A minibinder for an HK97 gp10 family phage protein

The target, an HK97 gp10 family phage protein from Azospirillum: MKLDLSRLNLDAAARTIINAARAETVAVARDVEQGSRERAPELTSDLVNSHKTQIVASSASGITVAVSVGPVYSDSGDDYSLRMHEGLPGVYNLGPVSRQKNTGIPHHGTGVGLKFLERALLDSGTALARRIAAAIRRNVP

The starting 77-residue binder: MKKKKKKKKKIKKLKKKIKADLRAFADFIEKDENPTFDVVKKPNGGTMTYYITDQFPVDELRKILKEYKELKKMLEE

The site combined a strand edge with neighbouring helices. The binder's second strand paired with the target's I63, V65, V67 and V69. Its first helix lay against the target's I132, A133, I136, R137 and V140, and its second against the target's L10, A13, A14 and I18. All structures and effects on binding described here came from computation, not from experiment. Mutations were made in the binder, each trial starting from the best design so far, the parent.

The first trial, E76L, replaced a second-helix glutamate that had no lasting target contact. With it in place, the binder was predicted to bind about as well. The leucine also found no partner, which probably explained the indifference.

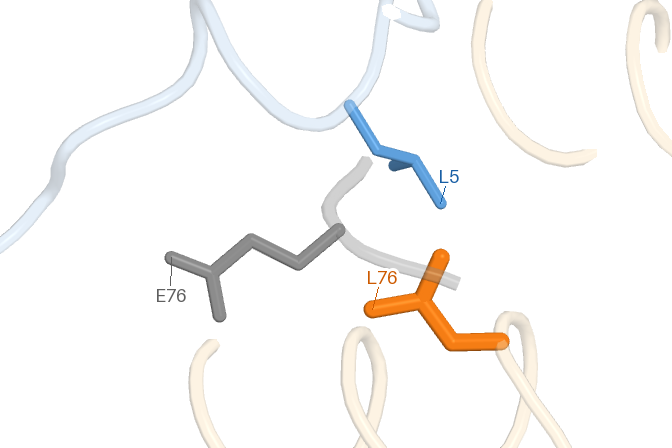
E76L near target L5, with the old binder overlaid on the new pose; in close-ups, old side chains are gray, new ones orange and target residues blue. The close-ups each come from a single predicted structure, whose polar contacts are dashed; some don't hold up in repeat predictions, and the text doesn't count them.

The second trial combined L22E, F37Q, F56Y and R62M. Binder F37 had touched target L128, and F56 target I18, A21 and S61; L22 only grazed the target, and R62 was free. The set left a weaker predicted binder. The pose shifted and Y56 held no steady contact, though Q37 reached target L121 and M62 target A14 and I17. Added polarity at nonpolar contacts may have been the cost.

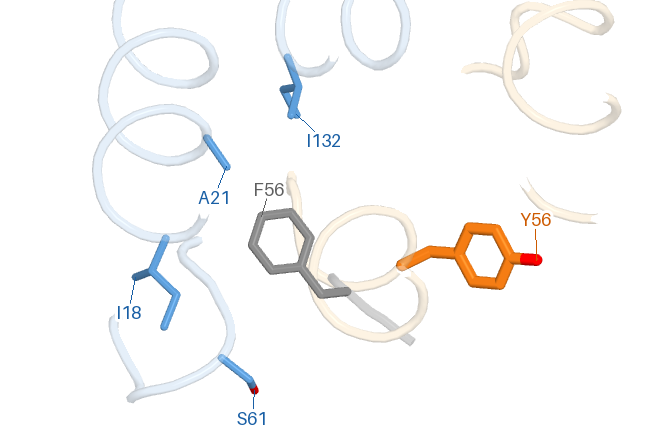
F56Y with target I18, A21, S61 and I132.

Next came T53V, D54I and Y68Q. The old residues had hydrogen-bonded to target T64, hydrogen-bonded to target T25, and rested on target A13, respectively. Engineered into the parent, the mutations loosened modelled binding. V53 and I54 still touched those threonines, while Q68 bonded to the backbone of target L10. The new contacts apparently did not repay those lost.

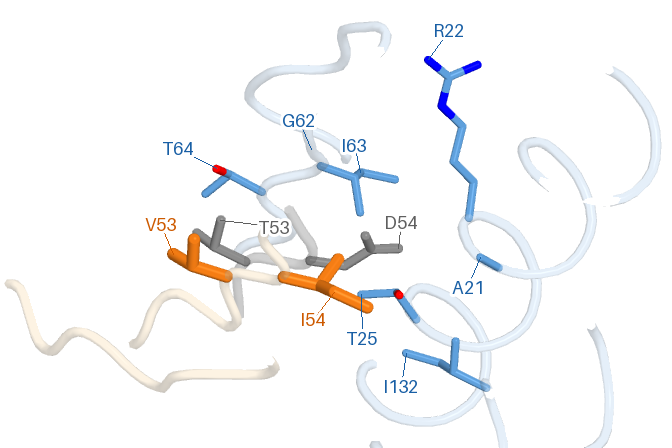
D54I and T53V with target T25, I63, T64 and I132.

The fourth trial made F37E, Y50K and T53I. Binder Y50 had lain against target L117, E118 and L121, while F37 and T53 met target L128 and T64. The target was expected to find this a looser partner. E37 lost contact, K50 kept only the leucines and its backbone pairing, and I53 leaned on target T64. Charges probably suited the leucine-rich surface poorly.

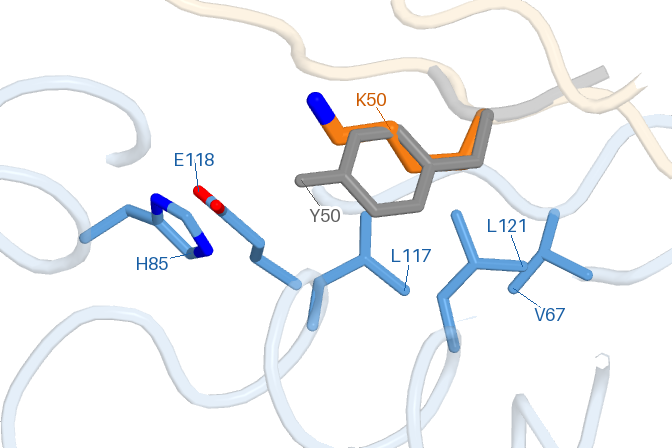
Y50K with target V67, L117, E118 and L121.

The binder was then altered by K15E, D54F and Y68E. Its K15 had been free, D54 had touched target T25 and I132, and Y68 target A13. Its predicted grip tightened, and this became the parent. F54 kept the strand pairing and settled against target A21 and I132, E68 hydrogen-bonded to the backbone of target A13, and E15 stayed free. A ring in a nonpolar recess and a carboxylate near backbone amides were both plausible gains, though neither was isolated.

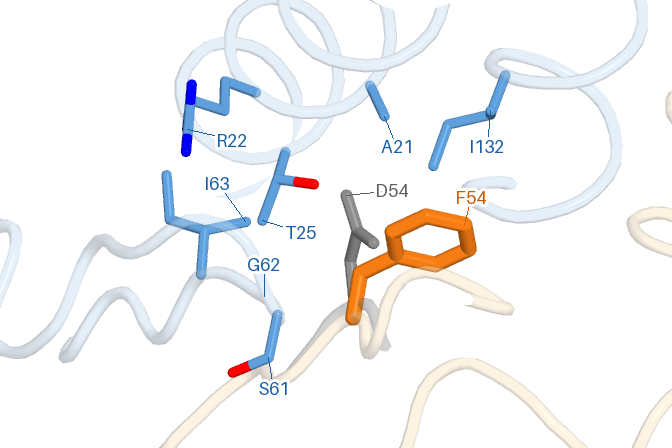
D54F with target A21, T25, I63 and I132.

The sixth trial joined A26Y, K41N and L71Y. Binder A26 had sat against target A133, I136 and R137, K41 had formed a salt bridge with target E86, and L71 was free. With these in place, the model suggested poorer binding. The bridge vanished, Y26 touched only target M1 and I136, and Y71 reached target L5. The first helix lost several contacts, suggesting that tyrosine was too bulky at 26.

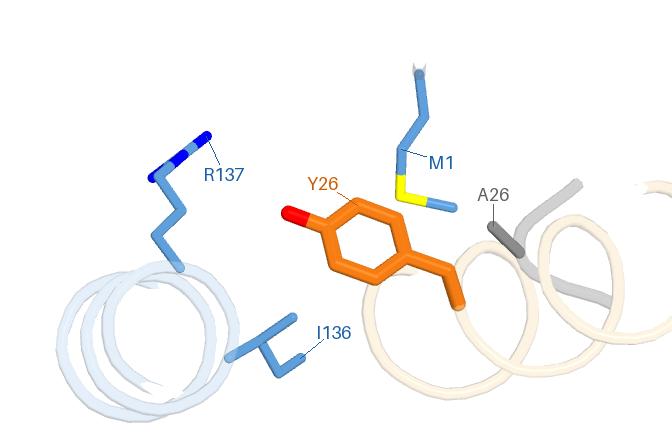
A26Y with target M1, I136 and R137, the old binder overlaid on the new pose.

L22F, M48E and I52R followed. Binder L22 had touched target A13, I17 and V140, M48 target L82 and H85, and I52 target A29 and L121. They left a far weaker binder by prediction. No reliable pose emerged, so contacts could not be read, but burying two charges along the paired strand was a likely cause.

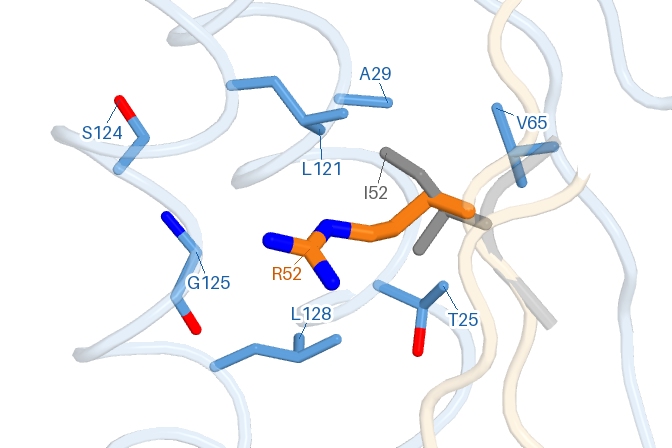
I52R with target A29, V65, L121 and L128.

The eighth trial made R23K, A26M, D27Q and G46M. Binder R23 had touched target V140, A26 lay close against the target helix, D27 formed a salt bridge with target R137, and G46 brushed target D79 and S81. Together the mutations greatly loosened computed binding. K23 and Q27 lost contact, M26 traded target A133 for M1, and M46 met target Y73. Crowding at 26 and the broken bridge may both have contributed.

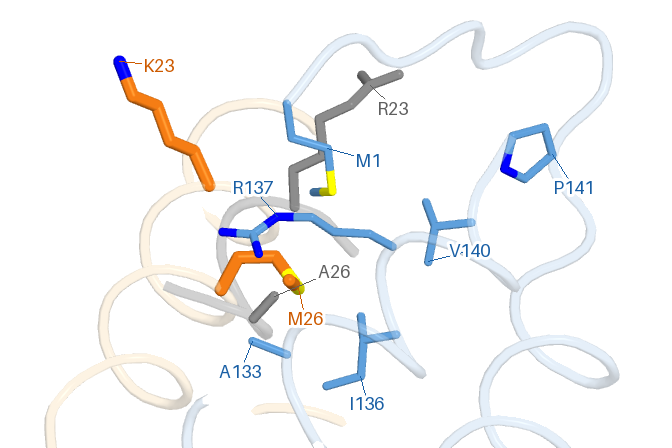
A26M and R23K with target M1, I136, R137 and V140.

E30I was tried alone, replacing a glutamate that touched target R130 and A133 and formed a salt bridge with target R137. The target was predicted to find this a looser partner. I30 touched target A129 and A133 but neither arginine, so nonpolar packing seemed a poor substitute for complementary charge.

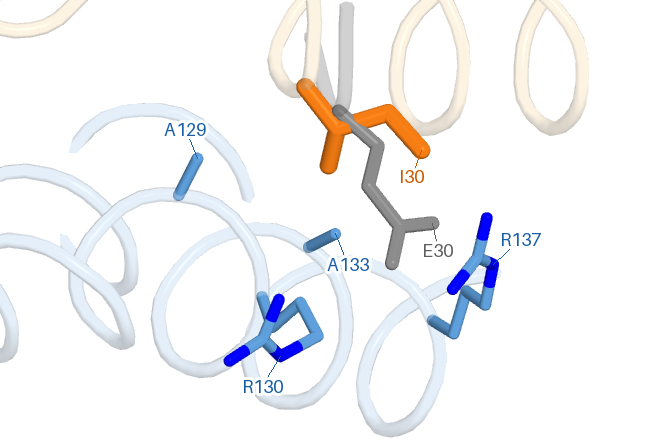
E30I with target A129, R130, A133 and R137.

The tenth trial introduced F25R, P35R, F54H and L61K. The old residues had all covered nonpolar target groups: I17 and I136, L128 and A129, A21 and I132, and A14 and I17, respectively. The modelled grip slackened. H54 kept its partners, but R25 and K61 merely skimmed the target and R35 lost touch, probably because their charges favored water.

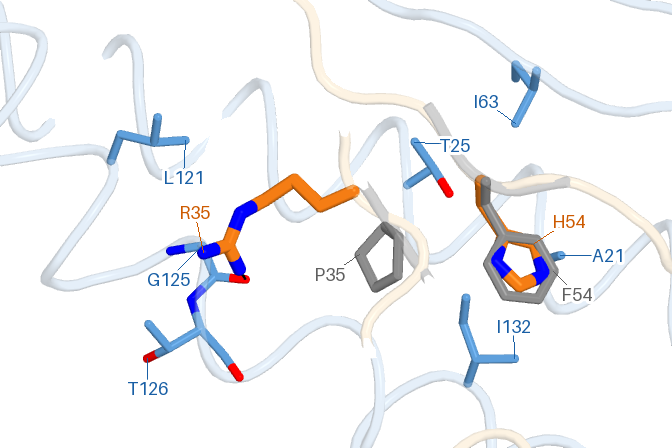
F54H and P35R with target A21, I63, G125 and I132.

L22T alone replaced the leucine lying against target A13, I17 and V140. With threonine in place, the binder was predicted to bind better, and it became the parent. T22 retained target A13 and V140, while binder G46 and E68 gained hydrogen bonds to target S81 and A14. A smaller side chain may have eased seating, though the local contacts did not explain the gain.

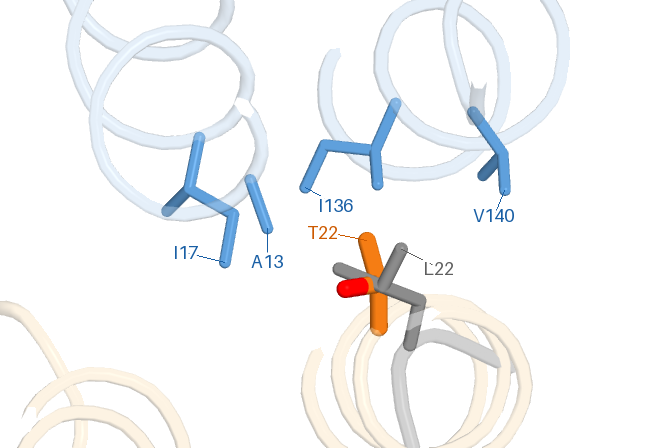
L22T with target A13, I17, I136 and V140.

The twelfth trial combined I18L, D27T, E68Q and K72D. Binder I18 had grazed target A13, D27 paired with target R137, E68 bonded to the backbone of target A13 and A14, and K72 was free. The result was a weaker predicted binder. L18 rested on target A13 and D72 stayed free, while T27 made only a hydrogen bond and Q68 lost target A14. Neutral groups seemed less effective than the two carboxylates.

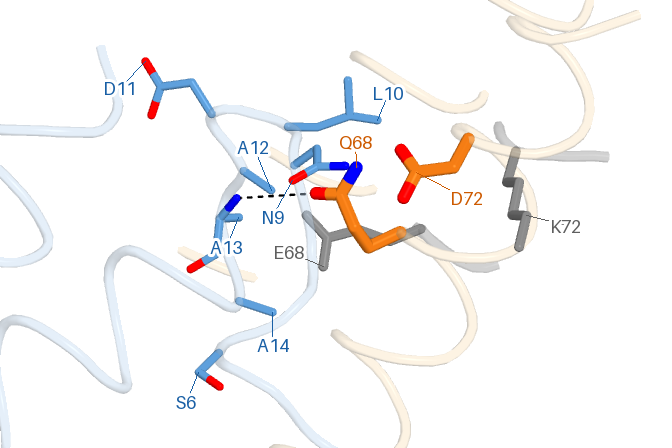
E68Q and K72D with target D11, A12, A13 and A14.

Then came K19I, R23L, G45D and T49I. Binder K19 had touched target V140 and P141, R23 target V140, and T49 target A66 and S68, while G45 brushed target D79. Engineered into the parent, the set roughly preserved computed binding. L23 added target R137 and D45 bonded to target Y73, but I19 lost target P141 and I49 target A66. Gains and losses perhaps cancelled.

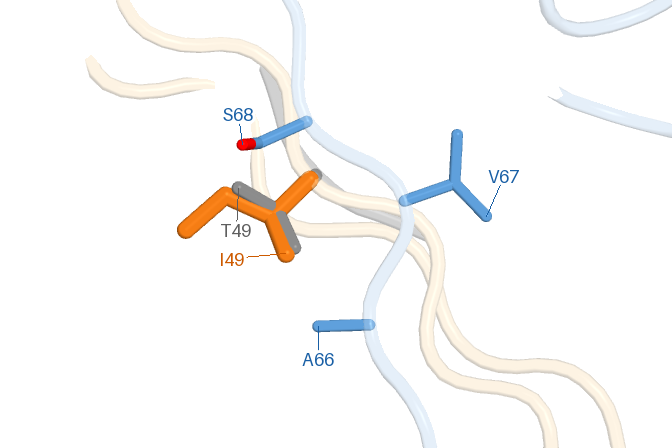
T49I with target A66, V67 and S68.

The fourteenth trial made N34D, F54N and K72R. Binder N34 had grazed target A129, F54 lay against target A21 and I132, and K72 was free. The target was expected to hold this partner more loosely. D34 lost contact and N54 kept only its backbone pairing. R72 formed a salt bridge with target D11, which apparently could not offset the missing ring.

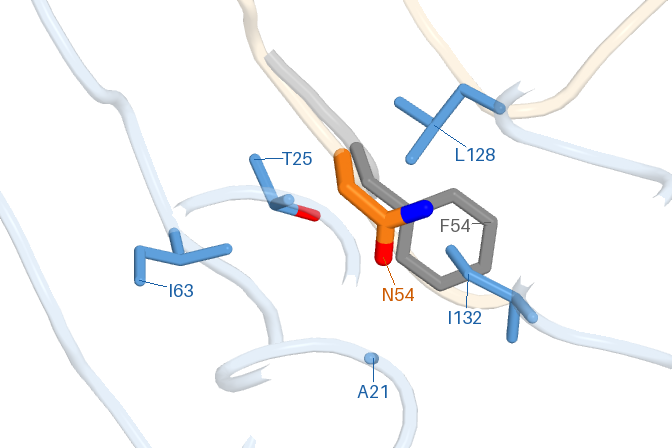
F54N with target A21, T25, I63 and I132.

The binder was next altered by G45R, M48R and E68F. Its G45 had brushed target D79, M48 had touched target L82, H85 and L117, and E68 had bonded to the target backbone. Its predicted grip loosened. R45 found no partner, R48 lost target H85 and L117, and F68 exchanged hydrogen bonds for packing on target A13, A14, I17 and P141. Both a charge at 48 and the missing bonds were plausible costs.

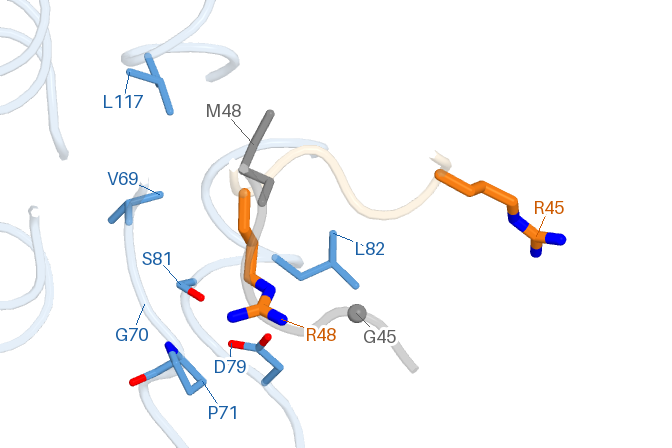
M48R and G45R with target V69, D79, L82 and L117.

The sixteenth trial brought R23L, P35V, M48I and T53I. The old residues had met target V140, L128, the L82, H85 and L117 cluster, and T64, respectively. With these in place, the model suggested better binding, making this the parent. L23 added target R137 and V35 target A129; I48 kept target L82 and H85, and I53 rested on target T64. Valine and isoleucine favor strands and may have steadied the sheet, although T53I had also appeared in a weaker design.

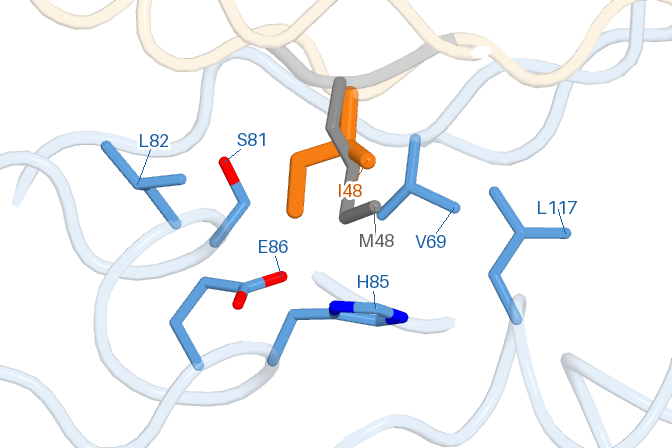
M48I with target V69, L82, H85 and L117.

K8E reversed the charge of a first-helix residue with no steady target contact. It left an about equally good binder by prediction, and the parent stood. E8 also touched nothing, probably lying too far away to matter.

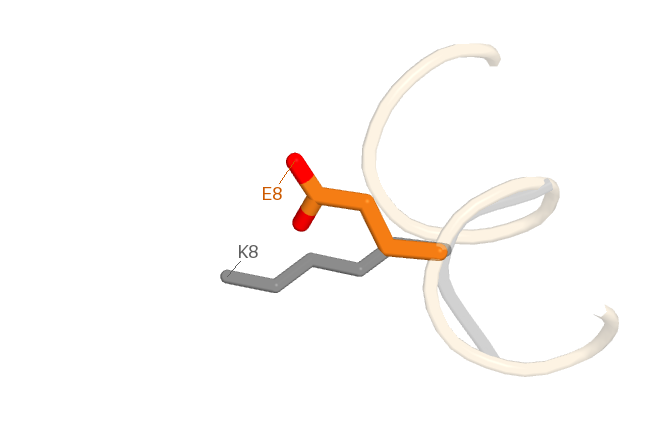
K8E, with no target residue near enough to be drawn.

The best design came from the sixteenth trial and carried K15E, L22T, R23L, P35V, M48I, T53I, D54F and Y68E. It was predicted to bind far better than the start, with a confidently modelled interface.

Its sequence: MKKKKKKKKKIKKLEKKIKADTLAFADFIEKDENVTFDVVKKPNGGTITYYIIFQFPVDELRKILKEEKELKKMLEE

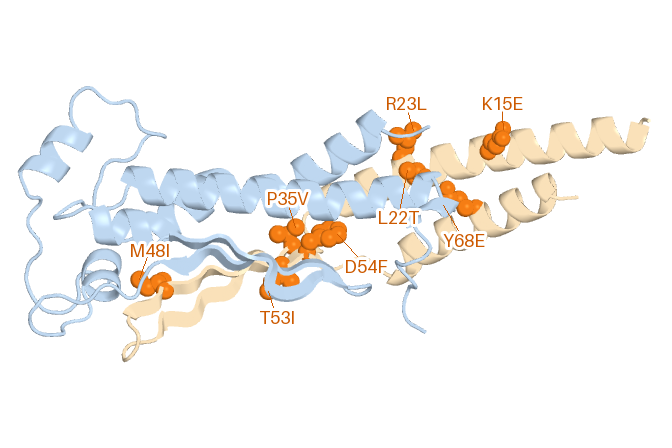
The final complex, with the target pale blue, the binder pale orange and side chains that differ from the start as orange spheres.

The predictions favored a strand paired with the target's I63 to V69 edge and lined with nonpolar or aromatic side chains: binder I48 against target L82 and H85, Y50 and I52 against target L121, and F54 against target A21 and I132. Binder V35, F25, F37, F56 and L61 covered the neighbouring nonpolar surfaces. The first helix was best served by threonine at 22, alanine at 26, and acids at 27 and 30 facing target R137. Binder K41 paired with target E86, and E68 accepted hydrogen bonds from the backbone of target A12 to A14. The predictions argued against charges on the nonpolar contacts, bulk at 26, and loss of those acids, although only the changes at 22 and 30 were tested singly among these positions.